# Editing an antibody Fv against Stachybotrys thioredoxin

The starting design was an antibody Fv set against thioredoxin from Stachybotrys. All structures and binding outcomes here were computed, and none was tested experimentally.

Target: MTVHNIQSFQDYKDTLSAHPNVLIDFYATWCGPCKVIAPLLVQCGPYPSTSTHSNEDKFKDIYFAKVDIEEVPDLATELGIRAMPTLVLFKNGEKLEETVGPNPTTLPSFIQKAL

Starting design: VH: QVQLQQSAAELARPGASVKMSCKASGYTFTYYSIHWIKQRPGQGLEWIGYIHPDSGDTEYNQKFRDKTTLTADKSSSTAYMQLSSLTSEDSAVYYCARSFLLNAPIDYWGQGTLVTVSA VL: QAVVTQESALTTSPGETVTLTCRSSTGAVTEYLPANWVQEKPDHLFTGLIGGTSYRLPGVPARFSGSLIGDKAALTITGAQTEDEAIYFCALYINGEWVFGGGTKLTVL

Computed backbone of the complex, before any changes:
Amino acid sequence: MTVHNIQSFQDYKDTLSAHPNVLIDFYATWCGPCKVIAPLLVQCGPYPSTSTHSNEDKFKDIYFAKVDIEEVPDLATELGIRAMPTLVLFKNGEKLEETVGPNPTTLPSFIQKAL
Amino acid sequence: QVQLQQSAAELARPGASVKMSCKASGYTFTYYSIHWIKQRPGQGLEWIGYIHPDSGDTEYNQKFRDKTTLTADKSSSTAYMQLSSLTSEDSAVYYCARSFLLNAPIDYWGQGTLVTVSA
Amino acid sequence: QAVVTQESALTTSPGETVTLTCRSSTGAVTEYLPANWVQEKPDHLFTGLIGGTSYRLPGVPARFSGSLIGDKAALTITGAQTEDEAIYFCALYINGEWVFGGGTKLTVL
Repeated sequence: MTVHNIQSFQDYKDTLSAHPNVLIDFYATWCGPCKVIAPLLVQCGPYPSTSTHSNEDKFKDIYFAKVDIEEVPDLATELGIRAMPTLVLFKNGEKLEETVGPNPTTLPSFIQKAL
Repeated sequence: QVQLQQSAAELARPGASVKMSCKASGYTFTYYSIHWIKQRPGQGLEWIGYIHPDSGDTEYNQKFRDKTTLTADKSSSTAYMQLSSLTSEDSAVYYCARSFLLNAPIDYWGQGTLVTVSA
Repeated sequence: QAVVTQESALTTSPGETVTLTCRSSTGAVTEYLPANWVQEKPDHLFTGLIGGTSYRLPGVPARFSGSLIGDKAALTITGAQTEDEAIYFCALYINGEWVFGGGTKLTVL
């Protein structure tokens, strides 16, 4: 399972239009903690053919995406990203919740807020 | 070429205020934050605060919160720092410096503005 | 109040490898508390070198590298040159504020 790589402001808008619940991982190459969080988000998505595990089913209605903020600086500015790492939850095209500096232990409870 | 050009040296009396500027060029001003840093002679560096020019978002070192006001003018690509109620402890060189975000690497620095406070 | 501690001075020779360190009073420097390194040369000429503990900023010579060593951040200069004589500051973003170390004066003889 892959996390969608948003590469432009228009791609961001299209993603929010296509999916009612979206979690976006805002990252940067200089950000060490971002590298710790990224693999955990891959694990949260549904498996395509064999998954029967309840954790993966729990997040099946959430579309996971990522953005390198330095590649899309107009988006980072528009959303007012202040610090790294930042995760933002969207519901029906609107920002629902944001967290700065998440760690592995708080990540599942944050994602569940979109459900 | 990224450049931060700071305003000329200031001479002030105790109790006065000064306002210095930091003009940015060579990049999109509203996409990056500006930090302000103090260096007294023979001493290290103290972070004063930060401003994001697009949103006006600021953060201050607690030590400087009642001393300092940070502003930015998007149309002139210029950040400003005002110091109020000056004392001799405010005599220092003040730098502006750029980063992408509040906790991103600080990459380009201005040349500094010397403030001298004397009676 | 957080304190960032660095060696006050180090001496090296051209061609040698030298390592500067940086520690925090609040705990270990980790990937969650990334270190930045800044060089000051004469007449207050400041240049960013390393961000995110190990990310070399554009234009910085390859002899500069950043890492973690135990609970500290480290700046290593591999094959020091006479032009590397400068003051090197470590900075950490702690509890919402940037905190600079006292700086390490590197002498290259």

Numbering is sequential along each chain. Binder residues carry VH or VL, and unprefixed residues belong to the target.

CDR-H3 lay across the site. VH F100 rested against I69, P73 and A76, and VH L101 against I69 and the I81–M84 loop. The VH L102 backbone hydrogen-bonded to that of R82, and the VH N103 side chain to the M84 backbone. VH A104, VH P105 and VL Y55 surrounded W30, while VH D57 and VH E59 formed salt bridges with R82. Each trial was compared with the baseline, the best design up to that point.

## Trial 1: VH F100L/P105S

Checked in silico, VH F100L/P105S looked like a severe downgrade. The phenylalanine had covered the helical patch around P73 and the proline had touched W30, but the variant could not be placed reliably. Lost nonpolar surface or a looser CDR-H3 could be responsible, and neither edit can be blamed alone.

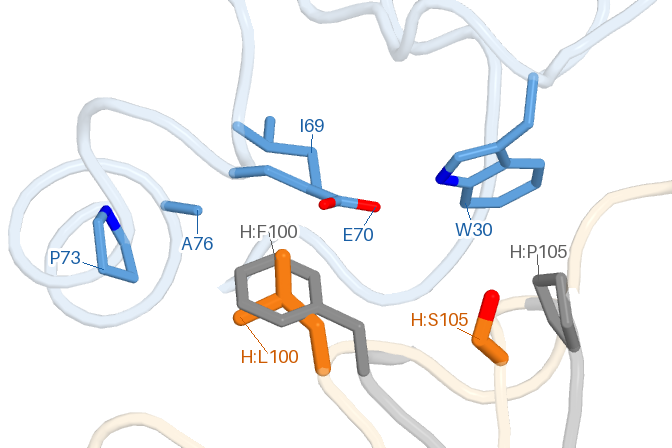
VH F100L/P105S near W30, I69, E70, P73 and A76, with old side chains gray, new ones orange and target residues blue. These views use one predicted model apiece and draw its polar contacts as dashes; the discussion ignores those that don't recur across predictions.

## Trial 2: VH P53T

The predicted affinity with VH P53T roughly equaled the baseline's. Neither residue at this CDR-H2 position held a contact. VH H52 gained a hydrogen bond to R82 as VH E59 lost its salt bridge, changes that may have canceled out.

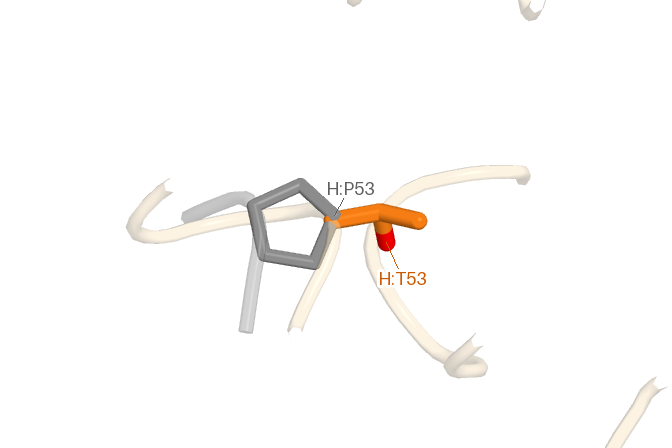
VH P53T, with no target residue close enough to draw.

## Trial 3: VL G52P

Per the model, VL G52P probably lowered affinity. The CDR-L2 glycine had only grazed W30, and proline pressed against it. The added contact does not explain the loss, though proline may have strained a backbone suited to glycine.

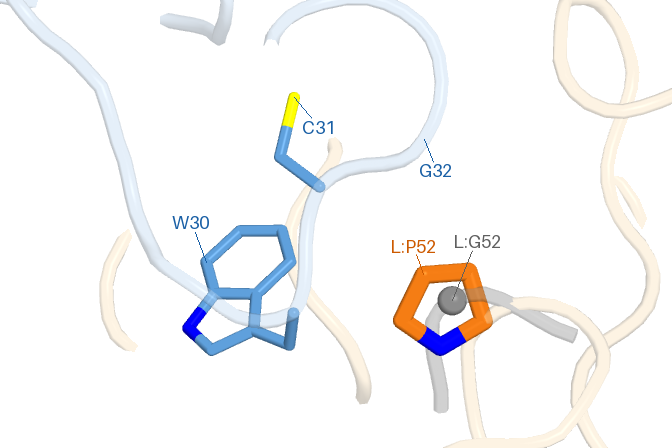
VL G52P beside W30, C31 and G32.

## Trial 4: VL N95D

In silico, VL N95D looked like a wash. Neither the amide nor the acid engaged the target from CDR-L3, so the new charge apparently had little to act on.

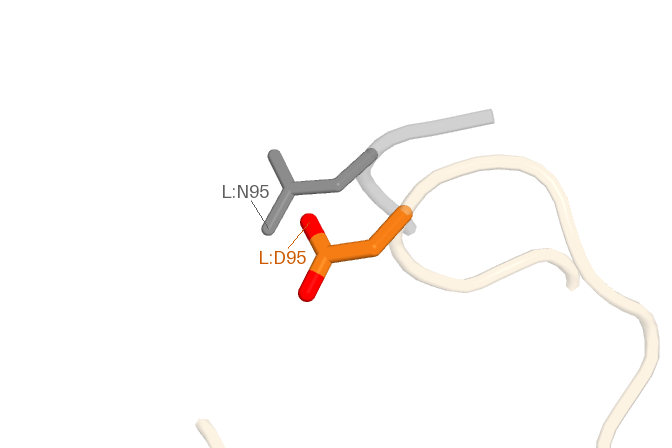
VL N95D, with no target residue within drawing range.

## Trial 5: VH P105K

The affinity computed for VH P105K trailed far behind the baseline's. Proline had lain against W30, and with lysine no dependable pose emerged. A flexible, charged chain is probably a poor substitute for a ring that both restrains CDR-H3 and meets the indole.

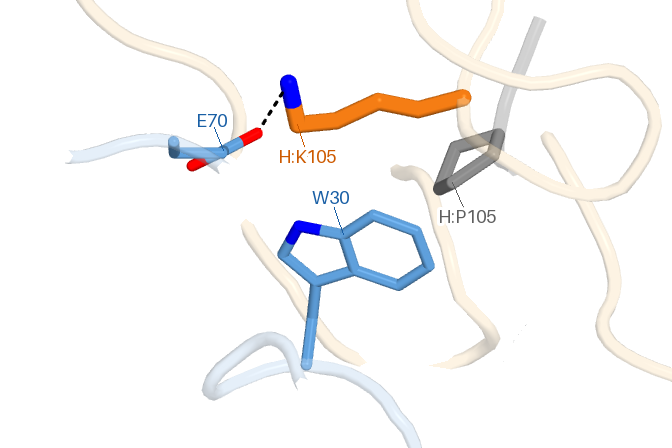
VH P105K near W30 and E70.

## Trial 6: VH E59D/A104I

By the model's account, VH E59D/A104I sharply lowered affinity. The glutamate had paired with R82 and the alanine had touched W30, but the variant's placement was uncertain. A shorter acid might fall short of R82, or isoleucine might crowd W30; the trial did not separate these possibilities.

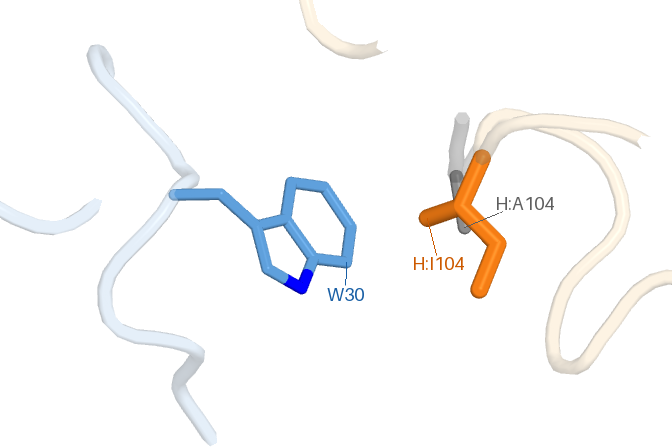
VH A104I next to W30.

## Trial 7: VH D57G

VH D57G came out of the calculation as a downgrade. The aspartate's salt bridge and packing with R82 vanished, glycine offered nothing in return, and VH E59 also lost its packing there. The acid seemed to help hold the arginine in place.

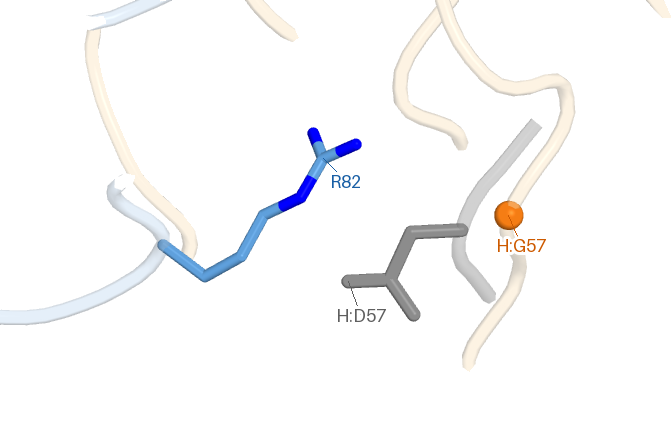
VH D57G beside R82.

## Trial 8: VH Y50W

The predicted affinity with VH Y50W exceeded the baseline's, and the edit was kept. Tyrosine had only brushed R82, whereas tryptophan lay against it, and the VH T58 backbone gained a hydrogen bond to the same arginine. A broad aromatic face suits a guanidinium group, which plausibly outweighed the contacts lost between VH Y31 and T77 and between VH L101 and I69.

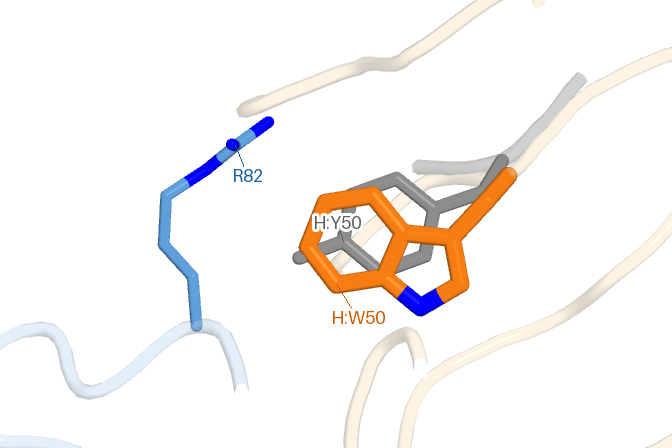
VH Y50W beside R82.

## Trial 9: VH H52T/F100Y

Per the model, VH H52T/F100Y probably cut affinity steeply. The histidine had skimmed T77, and the phenylalanine had covered I69, E70, P73 and A76. No trustworthy pose remained, so contacts could not show which edit mattered.

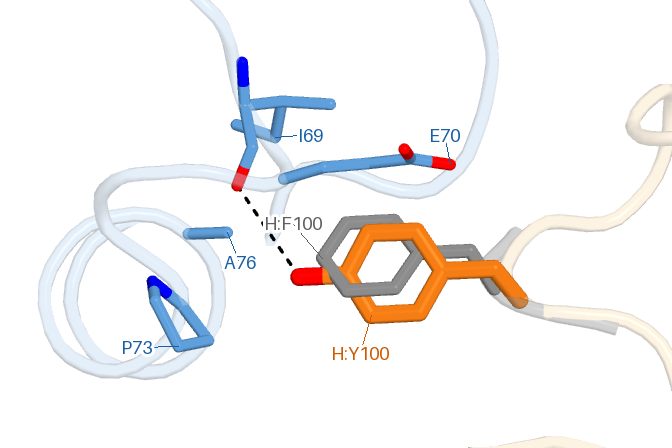
VH F100Y near I69, E70, P73 and A76.

## Trial 10: VH D54G

Checked in silico, VH D54G looked like an upgrade and joined the baseline. Aspartate had leaned on T77, which glycine scarcely reached, but the VH T30 backbone now hydrogen-bonded to that threonine. Removing the side chain may have let CDR-H1 settle closer.

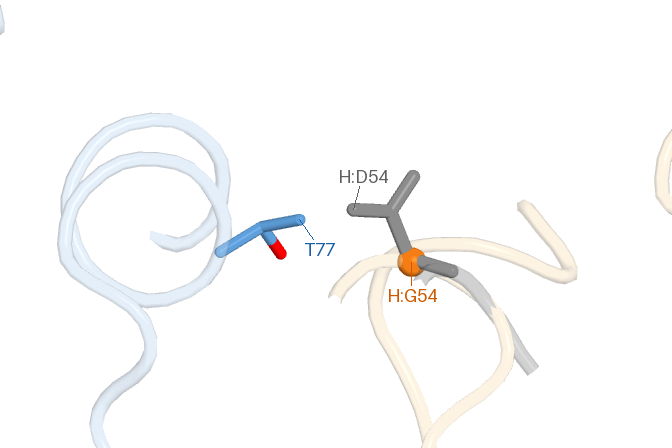
VH D54G next to T77.

## Trial 11: VH Y31F

The computed affinity with VH Y31F about matched the baseline's. Both rings rested against P73 and D74, suggesting that the hydroxyl added little to this CDR-H1 contact.

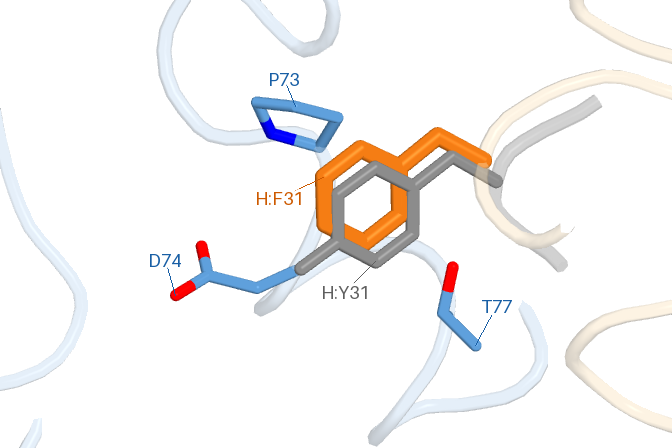
VH Y31F near P73, D74 and T77.

## Trial 12: VH N103M

According to the model, VH N103M greatly weakened binding. Asparagine had sat against A83 and hydrogen-bonded to the M84 backbone; methionine lost that bond and only grazed W30 and A83. VH W50 also slipped from R82, VH L101 from A83 and VH T30 from T77. The amide probably anchored the wider interface in a way a thioether could not.

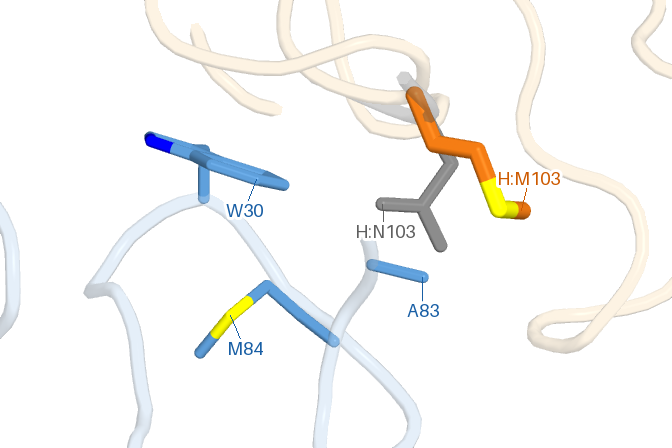
VH N103M among W30, A83 and M84.

## Trial 13: VH W50Q/S55N

In silico, VH W50Q/S55N looked like a step down. Glutamine gave up the tryptophan's contact with R82, and the VH T30 bond to T77 disappeared. Asparagine, like serine, merely skirted T77 and G80. Losing the indole was the likelier cause, although it was not isolated.

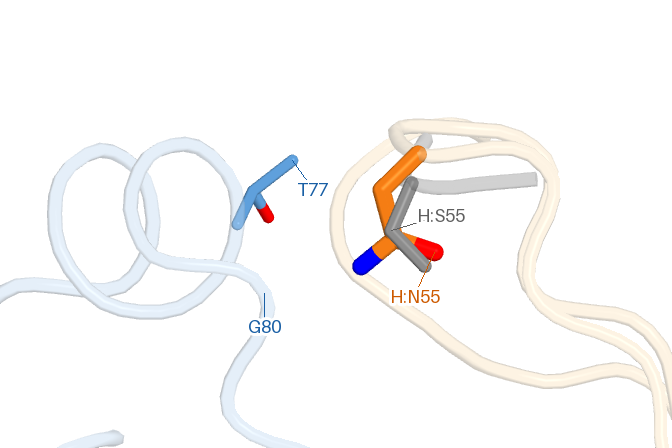
VH S55N near T77 and G80.

## Trial 14: VH F100Y

The predicted affinity with VH F100Y alone was level with the baseline's. Tyrosine kept I69 and E70 and added a hydrogen bond to the I69 backbone, but gave up P73 and A76, while VH T30 lost its bond to T77. This apparently even trade cast suspicion on VH H52T, or the combination, in trial 9, though the baseline had since changed.

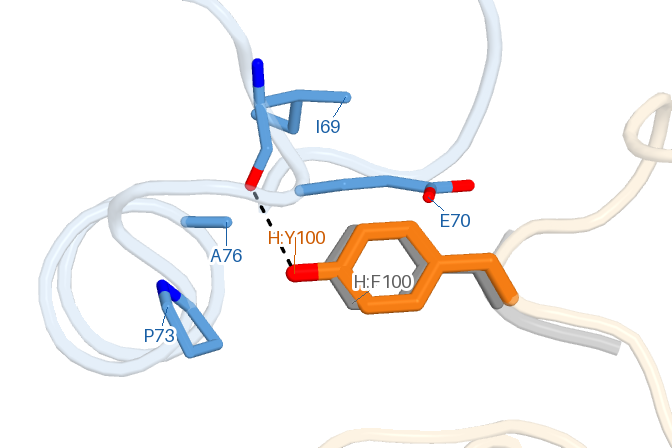
VH F100Y beside I69, E70, P73 and A76.

## Trial 15: VH T58Y/VL P34Y

Per the model, VH T58Y/VL P34Y probably boosted affinity, and both edits were carried forward. In CDR-L1, the proline had made no lasting contact, whereas VL Y34 reached W30, C31 and P33 and hydrogen-bonded to the M84 backbone. VH T58 had only lightly touched R82, and VH Y58 bonded to it through its backbone. VH N103 also gained contact with W30, and VL E31 with P33. Tyrosine's ring and hydroxyl suit a nonpolar patch beside exposed backbone, but neither edit was tested alone.

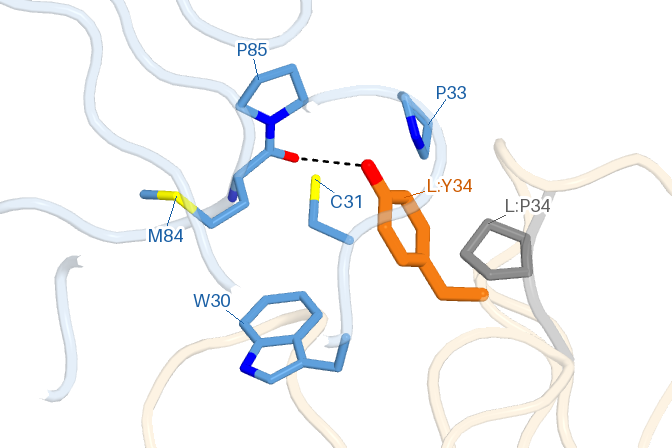
VL P34Y among W30, C31, P33, M84 and P85.

## Trial 16: VL T30A

The calculation showed VL T30A to be about neutral. Neither side chain engaged the target, and nearby VL Y32 lost its contact with P33 at no evident cost.

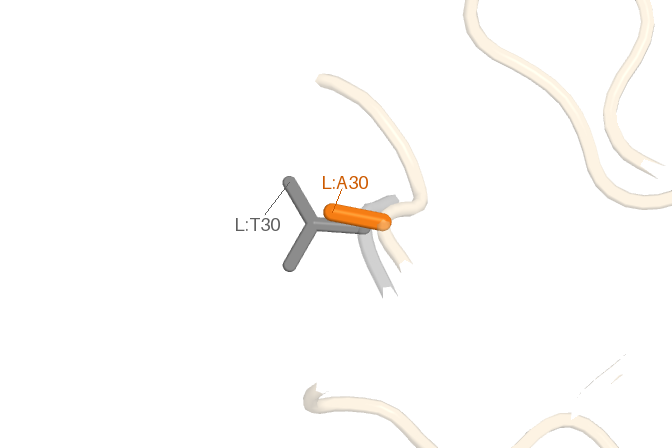
VL T30A, with no target residue near enough to show.

## The final design

The best design came from trial 15 and carried VH Y50W/D54G/T58Y and VL P34Y. Its interface was modeled with confidence, and its predicted binding far surpassed that of the start.

Final design: VH: QVQLQQSAAELARPGASVKMSCKASGYTFTYYSIHWIKQRPGQGLEWIGWIHPGSGDYEYNQKFRDKTTLTADKSSSTAYMQLSSLTSEDSAVYYCARSFLLNAPIDYWGQGTLVTVSA VL: QAVVTQESALTTSPGETVTLTCRSSTGAVTEYLYANWVQEKPDHLFTGLIGGTSYRLPGVPARFSGSLIGDKAALTITGAQTEDEAIYFCALYINGEWVFGGGTKLTVL

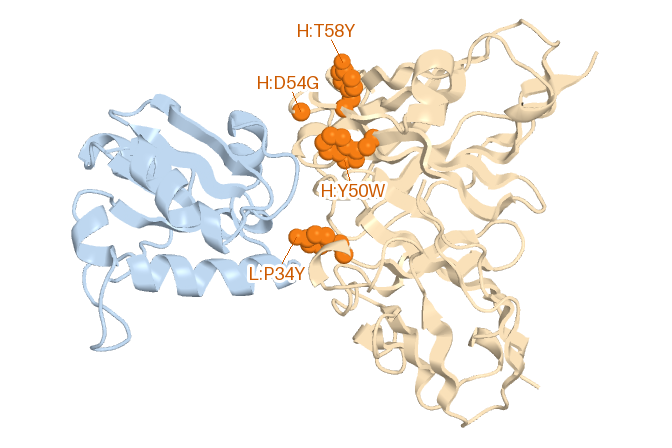
The final complex, with the target pale blue, the binder pale orange and side chains that differ from the start as orange spheres.

## What this target wants

The predictions favored surrounding R82 with a broad aromatic at VH 50 and acids at VH 57 and 59. Along the target's I81–M84 loop, they favored the nonpolar VH L101 and hydrogen bonds to exposed backbone, especially from the VH N103 amide. The helical patch from I69 to T77 accepted phenylalanine or tyrosine at VH 31 and VH 100, with glycine preferred to aspartate at VH 54. Around W30, the best design kept compact VH A104 and VH P105 alongside tyrosines at VL 34 and VL 55.

The predictions disfavored removing the VH D57 charge, exchanging the VH N103 amide for a hydrophobe, replacing VH P105 with lysine and putting proline at VL 52. Edits at positions without target contact, namely VH 53, VL 30 and VL 95, made little computed difference.